The binder covers a largely helical patch on Mini-ribonuclease 3 from Bacillota, where helices and a short connecting loop present nonpolar side chains among charged ones.

Target sequence: MRTYSPITLAFVGDAVYELLVRQYIAQHMNAPANKLHLKAVERVCCTFQSQAFARIEPVLTQEEADVFRRGRNSSTQRVPKHAKPVEYRRATGVEALFGYLYLKGDNQRIEELFARMMEDEGKTDSDSAQEKDNAQSHE

Starting binder, a nanobody (VHH): QLQLVESGGGLVQAGGSLRLSCTASGSTYRMGWFRQGPGKEREFVAVIKLDDGKLYYVDSVKGRFTISRDNAKNTLYLQMNSLKSEDTAVYYCAASDNSDTYGYPYWGKGTRVTVSS

This is the structural model for those sequences.
């Protein structure tokens, strides 16, 4: 597998992530064409990507976390005026991660991570009844 | 330097159970189990965030594996039930000691789990 710069990974990942969003909307939503566009914009914006990253961050492998970090840390000369710098950099990290997974051909991992990003905020696996073993205690 | 000490791996027949343990030498923000099966890349299995108690499982183990923690003993557990041959792997305990670090800087040596049919 070729080694790509973080900027190149984010370049590819921007398209990959947008395709996944549009595919998701087409598969799960029945709406007029202009409303499909609005739903896509909601999910590709830096704020959404940054917030949704919190849902995948705990489950990343070391390699995936490193790719995200390199993408987040890649320099841009300027953050768009209406974007928060932290959110913009996190969004770039997300795009680098999806670009990386796409270029290595790991479609199963792409689907797993993307599905977690599209889940409702706050939903976790904590609802499992088996998590209450007698060894569990709070801080 | 945070250290992680694992135990509990072994050979078990399909349908059986094992309990893995991992004791941490210091404070942790997030702890979890990862595994690497023969010829496969390392994958996440289960993670607990210690600040809010949220749990995460890979889909293939939901309902069969339970992650838990004993804060008094600073010990992480993985109860593995209804084991399948696909669960055969080296299981690694991993941890992060702060929220600003992405990924898991600290790893145990791993413990081998073999599930025979």
């Amino acid at each position: 597998m070729r080694t790509y710069s973080p900027i190149t990974l984010a370049f590819v990942g921007d398209a990959v992530y947008e395709l996944l969003v549009r595919q998701y909307i087409a598969q799960h939503m029945n709406a007029p064409a202009n409303k499909l566009h609005l739903k896509a914009v909601e999910r590709v914006c830096c704020t959404f990507q940054s917030q949704a990253f919190a849902r995948i961050e705990p489950v990343l492998t070391q390699e995936e976390a490193d790719v995200f970090r390199r993408g987040r840390n890649s320099s841009t000369q300027r953050v768009p005026k209406h974007a928060k710098p932290v959110e913009y950099r996190r969004a770039t990290g997300v795009e680098a991660l999806f670009g990386y997974l796409y270029l290595k051909g790991d479609n199963q991992r792409i689907e797993e991570l993307f599905a977690r990003m599209m889940e409702d905020e706050g939903k976790t696996d904590s609802d499992s009844a088996q998590e209450k073993d007698n060894a569990q205690s709070h801080e | 330097q945070l250290q992680l000490v694992e135990s509990g791996g072994g050979l078990v027949q399909a349908g059986g159970s094992l309990r893995l343990s991992c004791t941490a030498s210091g404070s942790t923000y997030r702890m979890g189990w990862f595994r690497q099966g023969p010829g496969k890349e390392r994958e996440f299995v289960a993670v607990i965030k210690l600040d809010d108690g949220k749990l995460y499982y890979v889909d293939s183990v939901k309902g069969r594996f339970t992650i838990s923690r004993d804060n008094a003993k600073n010990t992480l557990y993985l109860q593995m039930n209804s084991l399948k041959s696909e669960d055969t792997a080296v299981y690694y305990c991993a941890a992060s000691d702060n929220s600003d670090t992405y990924g898991y800087p600290y790893w145990g040596k791993g413990t081998r789990v073999t599930v025979s049919s």

Every structure here is modelled, and every verdict on binding is predicted from the modelled interface rather than measured. Residues are numbered sequentially along each chain, without an antibody scheme. All swaps are in the binder, and each mutant is compared with the template, meaning the best design so far.

The first mutant carries Tyr104→Gln. The tyrosine hydrogen-bonds to the backbone of target Pro58, and its own backbone bonds to target Gln62. Predicted binding is reduced, and the starting design remains the template. The mutant cannot be placed reliably on the target. Glutamine can also donate a hydrogen bond, so the ring's reach or bulk may be what is missed.

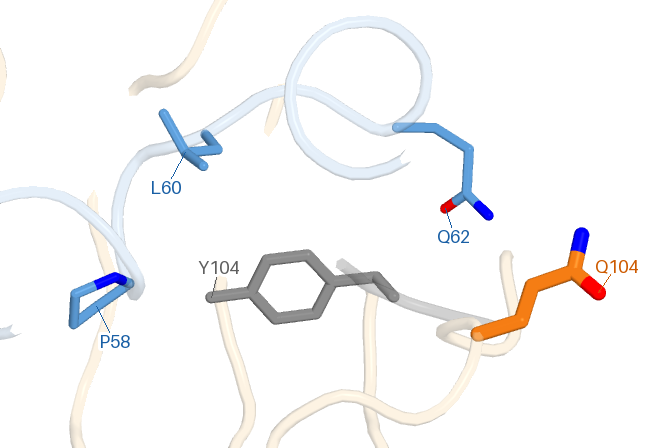
Tyr104→Gln is overlaid on the template's pose, with the old side chain in gray, the new one in orange, and target Pro58, Leu60 and Gln62 in blue. Only one of the repeated predictions is pictured each time, with dashes for its possible hydrogen bonds; the text counts only contacts that most of the models share.

Ile48→Leu comes together with Tyr102→Arg. Ile48 has no lasting contact with the target, while Tyr102 lies against target Phe53, Glu57, Phe68 and Arg72. This mutant is a poorer predicted binder and is set aside. Its position is uncertain. A positive charge probably sits badly among phenylalanines and another arginine, though the swaps are not separated here.

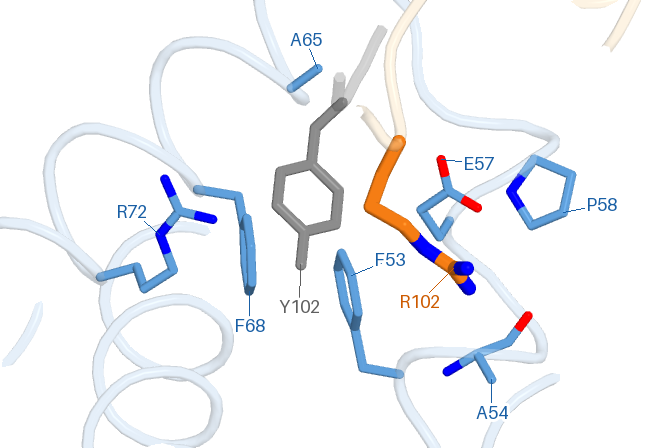
Tyr102→Arg is overlaid on the template's pose near target Phe53, Glu57, Phe68 and Arg72.

Next are Arg30→Glu and Tyr104→Thr. Arg30 forms a salt bridge with target Glu57 and rests on target Pro58, whose backbone accepts the hydrogen bond from Tyr104. The pair ranks lower and is dropped. No dependable complex emerges. Glutamate would face a like charge and threonine is probably too short for the tyrosine's bond, so either could be responsible.

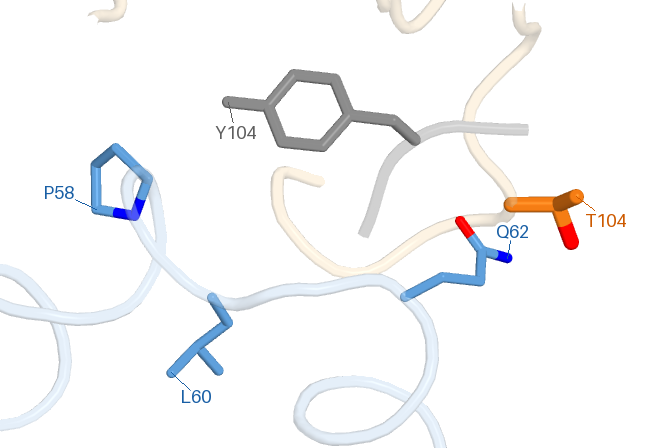
Tyr104→Thr is superimposed on the template's pose beside target Pro58, Leu60 and Gln62.

Arg30→Met replaces the same salt-bridging arginine, alongside Leu55→Thr. Leu55 touches target Ser126 and makes backbone hydrogen bonds to it and to target Asp125. Predicted binding is reduced, so the template stands. The new contacts cannot be read with confidence. Loss of the salt bridge, loss of leucine's packing, or both may account for the result.

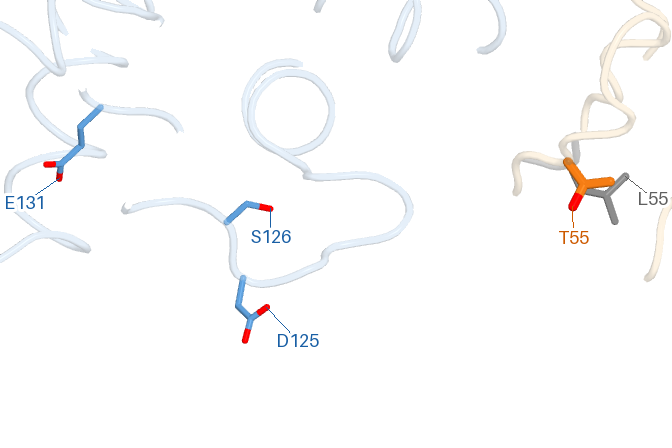
Leu55→Thr is shown with target Asp125, Ser126 and Glu131.

Another mutant joins Asp51→Leu, at a position with no stable target contact, to Leu55→Phe, at the contact with target Asp125 and Ser126. It ranks lower, and neither swap is kept. Its placement is unresolved. A bulky ring may fit poorly against this polar stretch, but removing the aspartate could also disturb the binder's own loop.

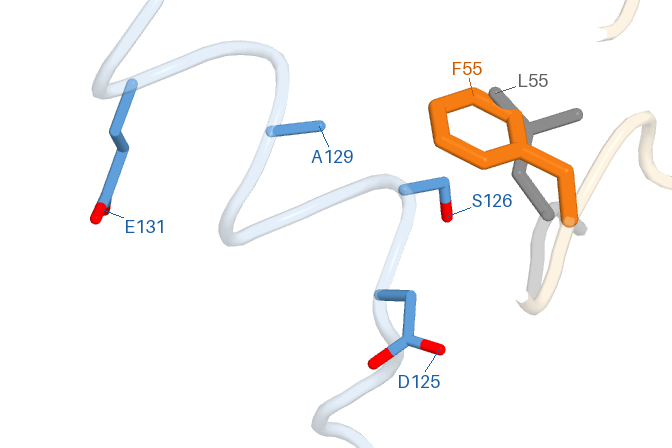
Leu55→Phe appears beside target Asp125, Ser126, Ala129 and Glu131.

Tyr29→Arg is paired with Val47→Ala. Tyr29 makes no consistent contact, and Val47 rests against target Pro58. The mutant is a better predicted binder and becomes the template. Arg29 has no regular partner either, and Ala47 only grazes the proline. The binder shifts: Phe44 leaves target Arg116, Leu55 stops packing against target Ser126, and Lys62 moves away from the like charge of target Arg116. A smaller residue at 47 may let the binder settle differently and relieve that repulsion, but neither swap can be credited alone.

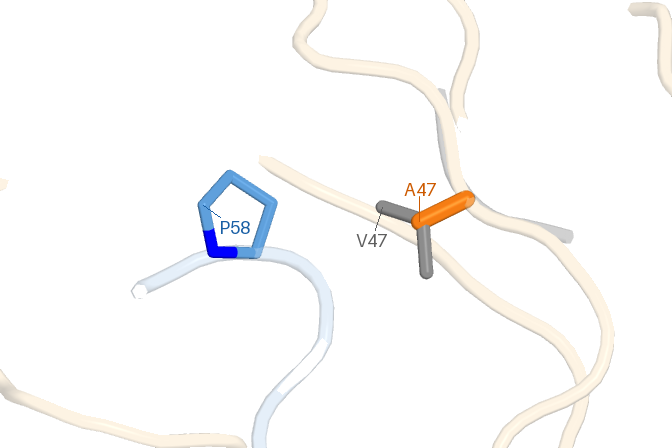
Val47→Ala is shown next to target Pro58.

On this template, Tyr56→Ile is combined with Tyr104→Leu. Tyr56 covers target Pro58 and Val59, while Tyr104 both leans on that proline and hydrogen-bonds to its backbone. Predicted binding is sharply reduced, and both tyrosines stay. The mutant finds no convincing position. Both replacements are hydrophobic, which suggests that ring shape or the hydroxyl matters in at least one of these places.

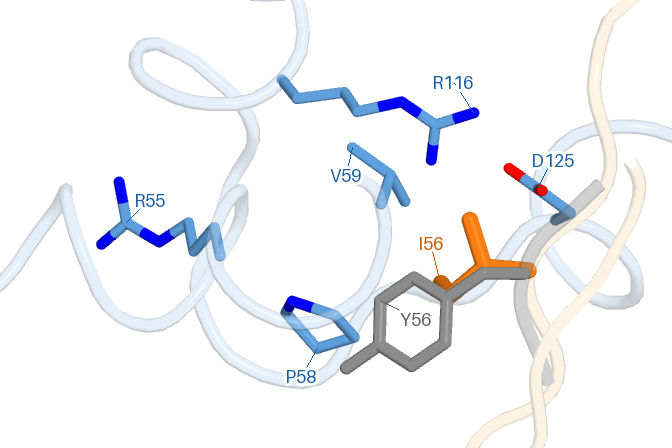
Tyr56→Ile is overlaid on the template's pose near target Arg55, Pro58, Val59 and Arg116.

Tyr102→Arg is now made alone. Here the tyrosine nestles among target Phe53, Glu57, Phe68 and Arg72, hydrogen-bonds to target Arg72 and Arg90, and bonds through its backbone to target Arg69. The mutant ranks far lower and is discarded. There is no trustworthy pose to inspect, but a likely cause is the positive charge entering a partly nonpolar site rimmed with arginines.

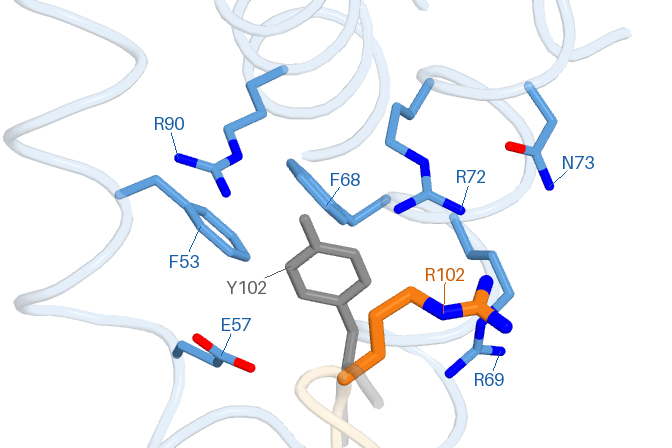
Tyr102→Arg is laid over the template's pose among target Phe53, Phe68, Arg69, Arg72 and Arg90.

Arg30→Met is tried with Asn98→Ser. Arg30 still pairs with target Glu57 and touches target Pro58, whereas Asn98 has no persistent contact. Predicted binding is greatly improved, and both swaps enter the template. Met30 lies against target Glu57 and Pro58, and Ser98 remains without a partner. Target Glu57 now takes a salt bridge from binder Arg29 and a hydrogen bond from the backbone of binder Gly103, while binder Tyr102 trades its packing there for target Arg69.

Plausibly, methionine supplies the packing while Arg29 takes over the charge pairing. That would fit the earlier Met30 mutant, which ranks lower and lacks Arg29. The companion swaps also differ, however, and Ser98 may contribute.

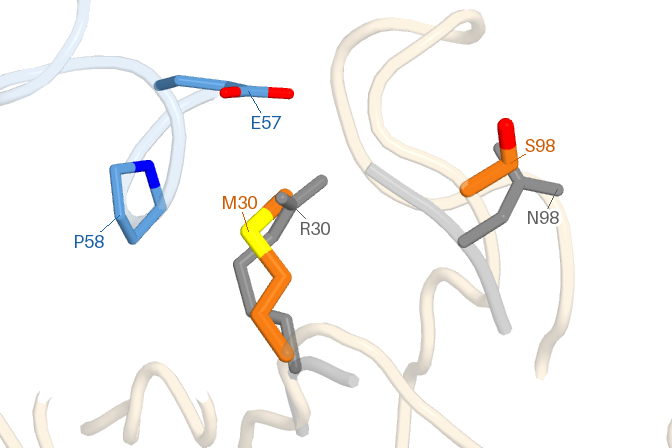
Arg30→Met and Asn98→Ser are shown with target Glu57 and Pro58.

Arg29→Lys alters the residue that now forms the salt bridge with target Glu57. The result is a poorer predicted binder, so arginine is retained. Lys29 holds no steady contact despite having the same charge. Arginine's longer reach and broad guanidinium group probably meet the carboxylate more easily.

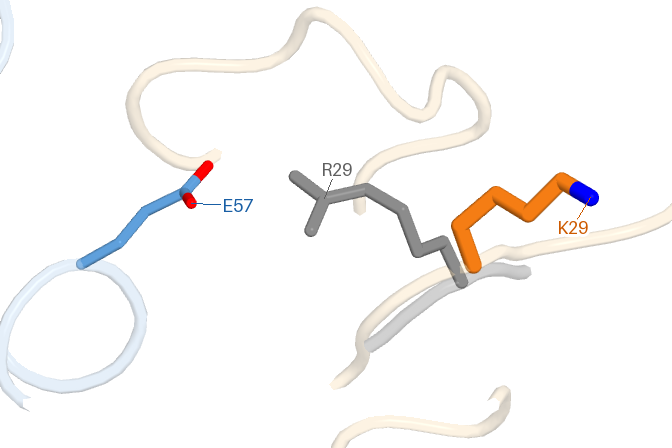
Arg29→Lys appears beside target Glu57.

Tyr56→Glu replaces the ring lying over target Pro58 and Val59. This mutant ranks far lower and is not kept. Glu56 packs against target Arg55 and forms salt bridges with it and target Arg116, but also sits near the target's acidic Glu119 and Asp125. Elsewhere, binder Phe34 loses target Leu60, binder Glu41 loses its bridge to target Lys104, and binder Tyr102 loses its bond to target Arg90. The new charge pairs apparently cannot make up for the repulsion and the lost contacts.

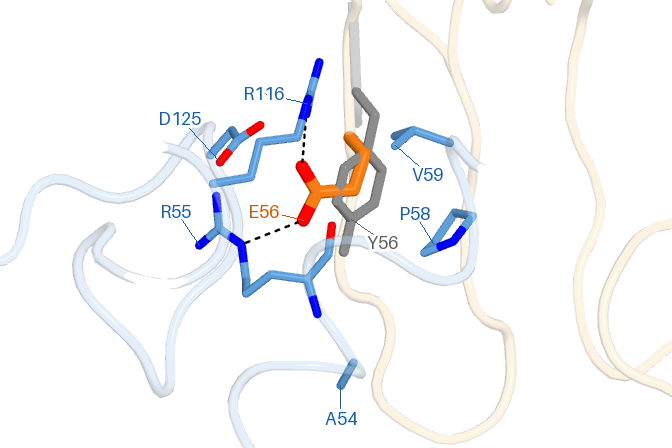
Tyr56→Glu is shown among target Arg55, Pro58, Val59, Arg116 and Asp125.

With Tyr102→Ile, the outgoing tyrosine touches target Phe53, Phe68, Arg69 and Arg72, with hydrogen bonds to target Arg90 and, from its backbone, Arg69. Predicted binding is improved, making this the template. Ile102 fits against target Phe53, Ala65 and Phe68, and the arginine contacts are gone. A compact hydrocarbon seems to suit the nonpolar part of this site well enough to outweigh hydrogen bonds at its rim, where water would compete for them.

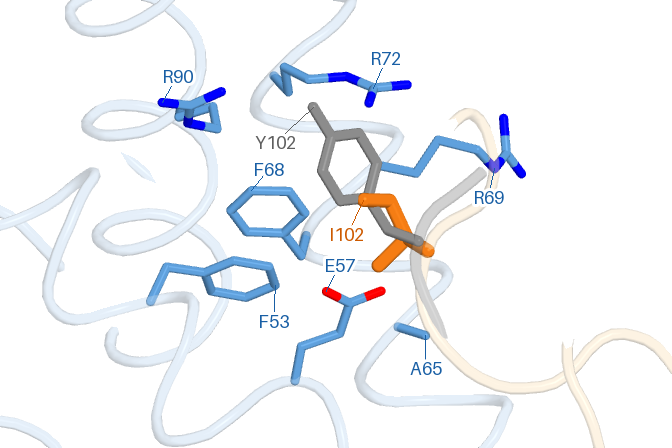
Tyr102→Ile is shown with target Phe53, Ala65, Phe68, Arg69, Arg72 and Arg90.

Tyr56→Trp and Ile102→Asp change, respectively, the contact with target Pro58 and Val59 and the contact with target Phe53, Ala65 and Phe68. The mutant is a much poorer predicted binder, and the template holds. Its arrangement on the target is uncertain. Burying a carboxylate against phenylalanines is probably costly, although the larger tryptophan may share the blame.

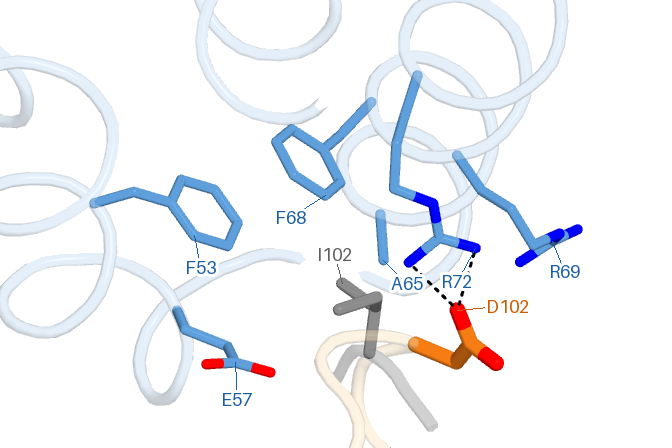
Ile102→Asp appears near target Phe53, Glu57, Ala65 and Phe68.

Gly103→Tyr adds a side chain where the binder's backbone hydrogen-bonds to target Glu57. Predicted binding is greatly reduced, and glycine stays. No reliable pose is found. The ring may have no room, or the loop may need a backbone shape that glycine adopts most readily.

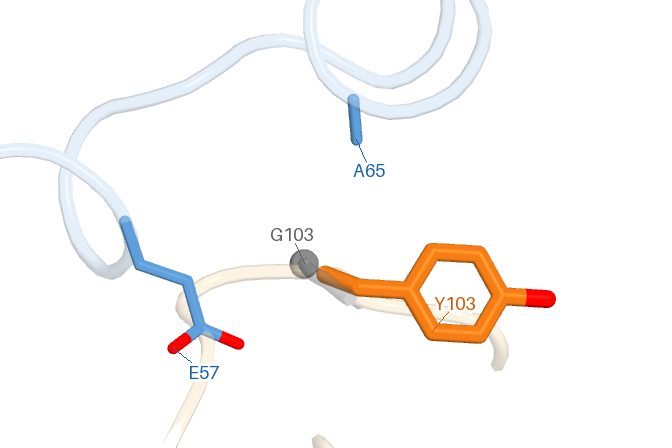
Gly103→Tyr is overlaid on the template's pose beside target Glu57 and Ala65.

Gly103→Ser puts a much smaller side chain at the same backbone contact with target Glu57. It too ranks far lower and is dropped, again without a settled position. Since even serine is poorly tolerated, the size of a ring cannot be the whole explanation. Very close approach or glycine's backbone freedom would fit both results.

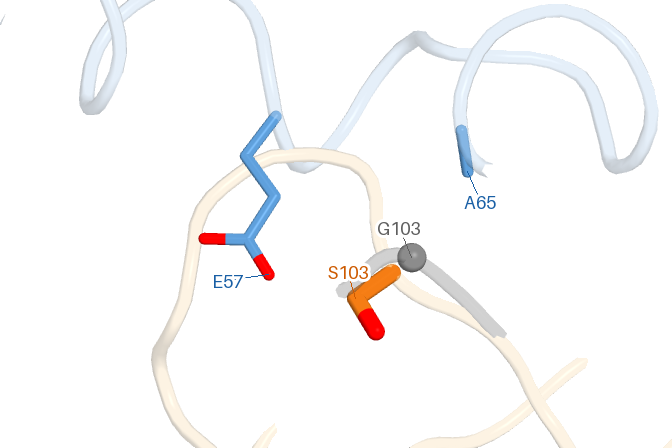
Gly103→Ser is superimposed on the template's pose with target Glu57 and Ala65.

Thr101→Asn accompanies Gly103→His. Thr101 only brushes target Glu57, the glycine's hydrogen-bond partner. The pair makes a far poorer predicted binder and is not carried forward. Its contacts are unresolved. Losing glycine is the likelier cause, given the single swaps at 103, though the asparagine's effect is not isolated.

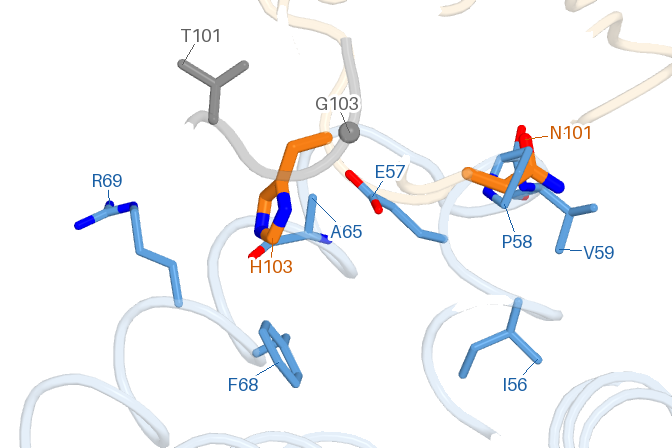
Gly103→His and Thr101→Asn are overlaid on the template's pose near target Glu57, Pro58, Ala65 and Phe68.

Tyr56→Trp, at the contact with target Pro58 and Val59, is combined with Gly103→Leu, at the backbone bond to target Glu57. Predicted binding is steeply reduced, leaving the template as it is. The mutant has no well-defined place on the target. Replacing glycine could explain this by itself, so little can be concluded about tryptophan.

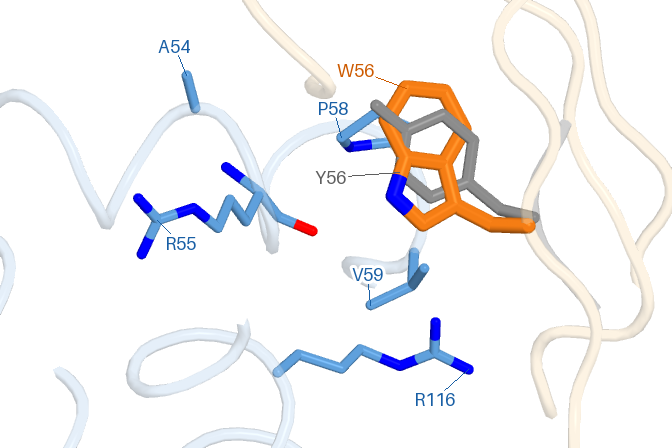
Tyr56→Trp is laid over the template's pose beside target Arg55, Pro58, Val59 and Arg116.

Tyr56→Leu is made with Thr101→Asn. The tyrosine spans target Pro58 and Val59, and the threonine lightly touches target Glu57. Predicted binding is essentially unchanged, and the template is kept. Leu56 contacts only the proline, binder Phe34 picks up target Val59, and Asn101 stays as marginal as threonine. Leucine's nonpolar surface may be enough with this help, suggesting that a ring at 56 is not essential.

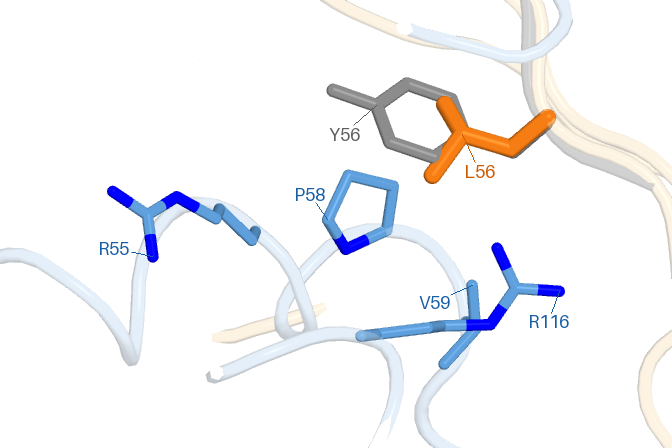
Tyr56→Leu is shown with the template overlaid on the mutant's pose, near target Arg55, Pro58, Val59 and Arg116.

The best design overall carries Tyr29→Arg, Arg30→Met, Val47→Ala, Asn98→Ser and Tyr102→Ile. It is a far better predicted binder than the start, and its interface is modelled with confidence.

Final sequence: QLQLVESGGGLVQAGGSLRLSCTASGSTRMMGWFRQGPGKEREFVAAIKLDDGKLYYVDSVKGRFTISRDNAKNTLYLQMNSLKSEDTAVYYCAASDSSDTIGYPYWGKGTRVTVSS

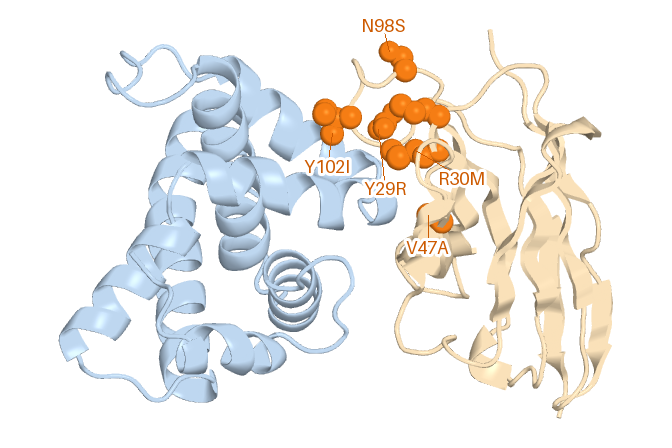
The whole final complex is shown with the target in pale blue, the binder in pale orange, and side chains that differ from the start as orange spheres.

On this target, the predictions favor a binder that surrounds target Pro58 and Val59 with nonpolar surface while satisfying neighbouring Glu57. Binder Met30, Ala47, Lys49, Tyr56 and Tyr104 gather around the proline, with Tyr104 also bonding to its backbone. Target Glu57 is best served by arginine at binder position 29 and the backbone of glycine at 103. Methionine at 30 is favored in a design that has Arg29, though it, Ala47 and Ser98 are never tested singly. Position 56 takes tyrosine, or leucine in the one pairing tried. At 102, the predictions prefer a compact hydrophobic residue, isoleucine, against target Phe53, Ala65 and Phe68.

Untested positions complete the modelled interface: binder Phe34, Phe44 and Trp107 rest on target Leu60, Val59 and Gln62, respectively, binder Glu41 pairs with target Lys104, and the backbone of binder Tyr57 bonds to target Arg116.

The predictions argue against a side chain of any size tried at binder position 103, a charge at 102, lysine at 29, and giving up the tyrosine at 104. They also disfavor glutamate at 56, where new salt bridges come at the expense of nonpolar packing.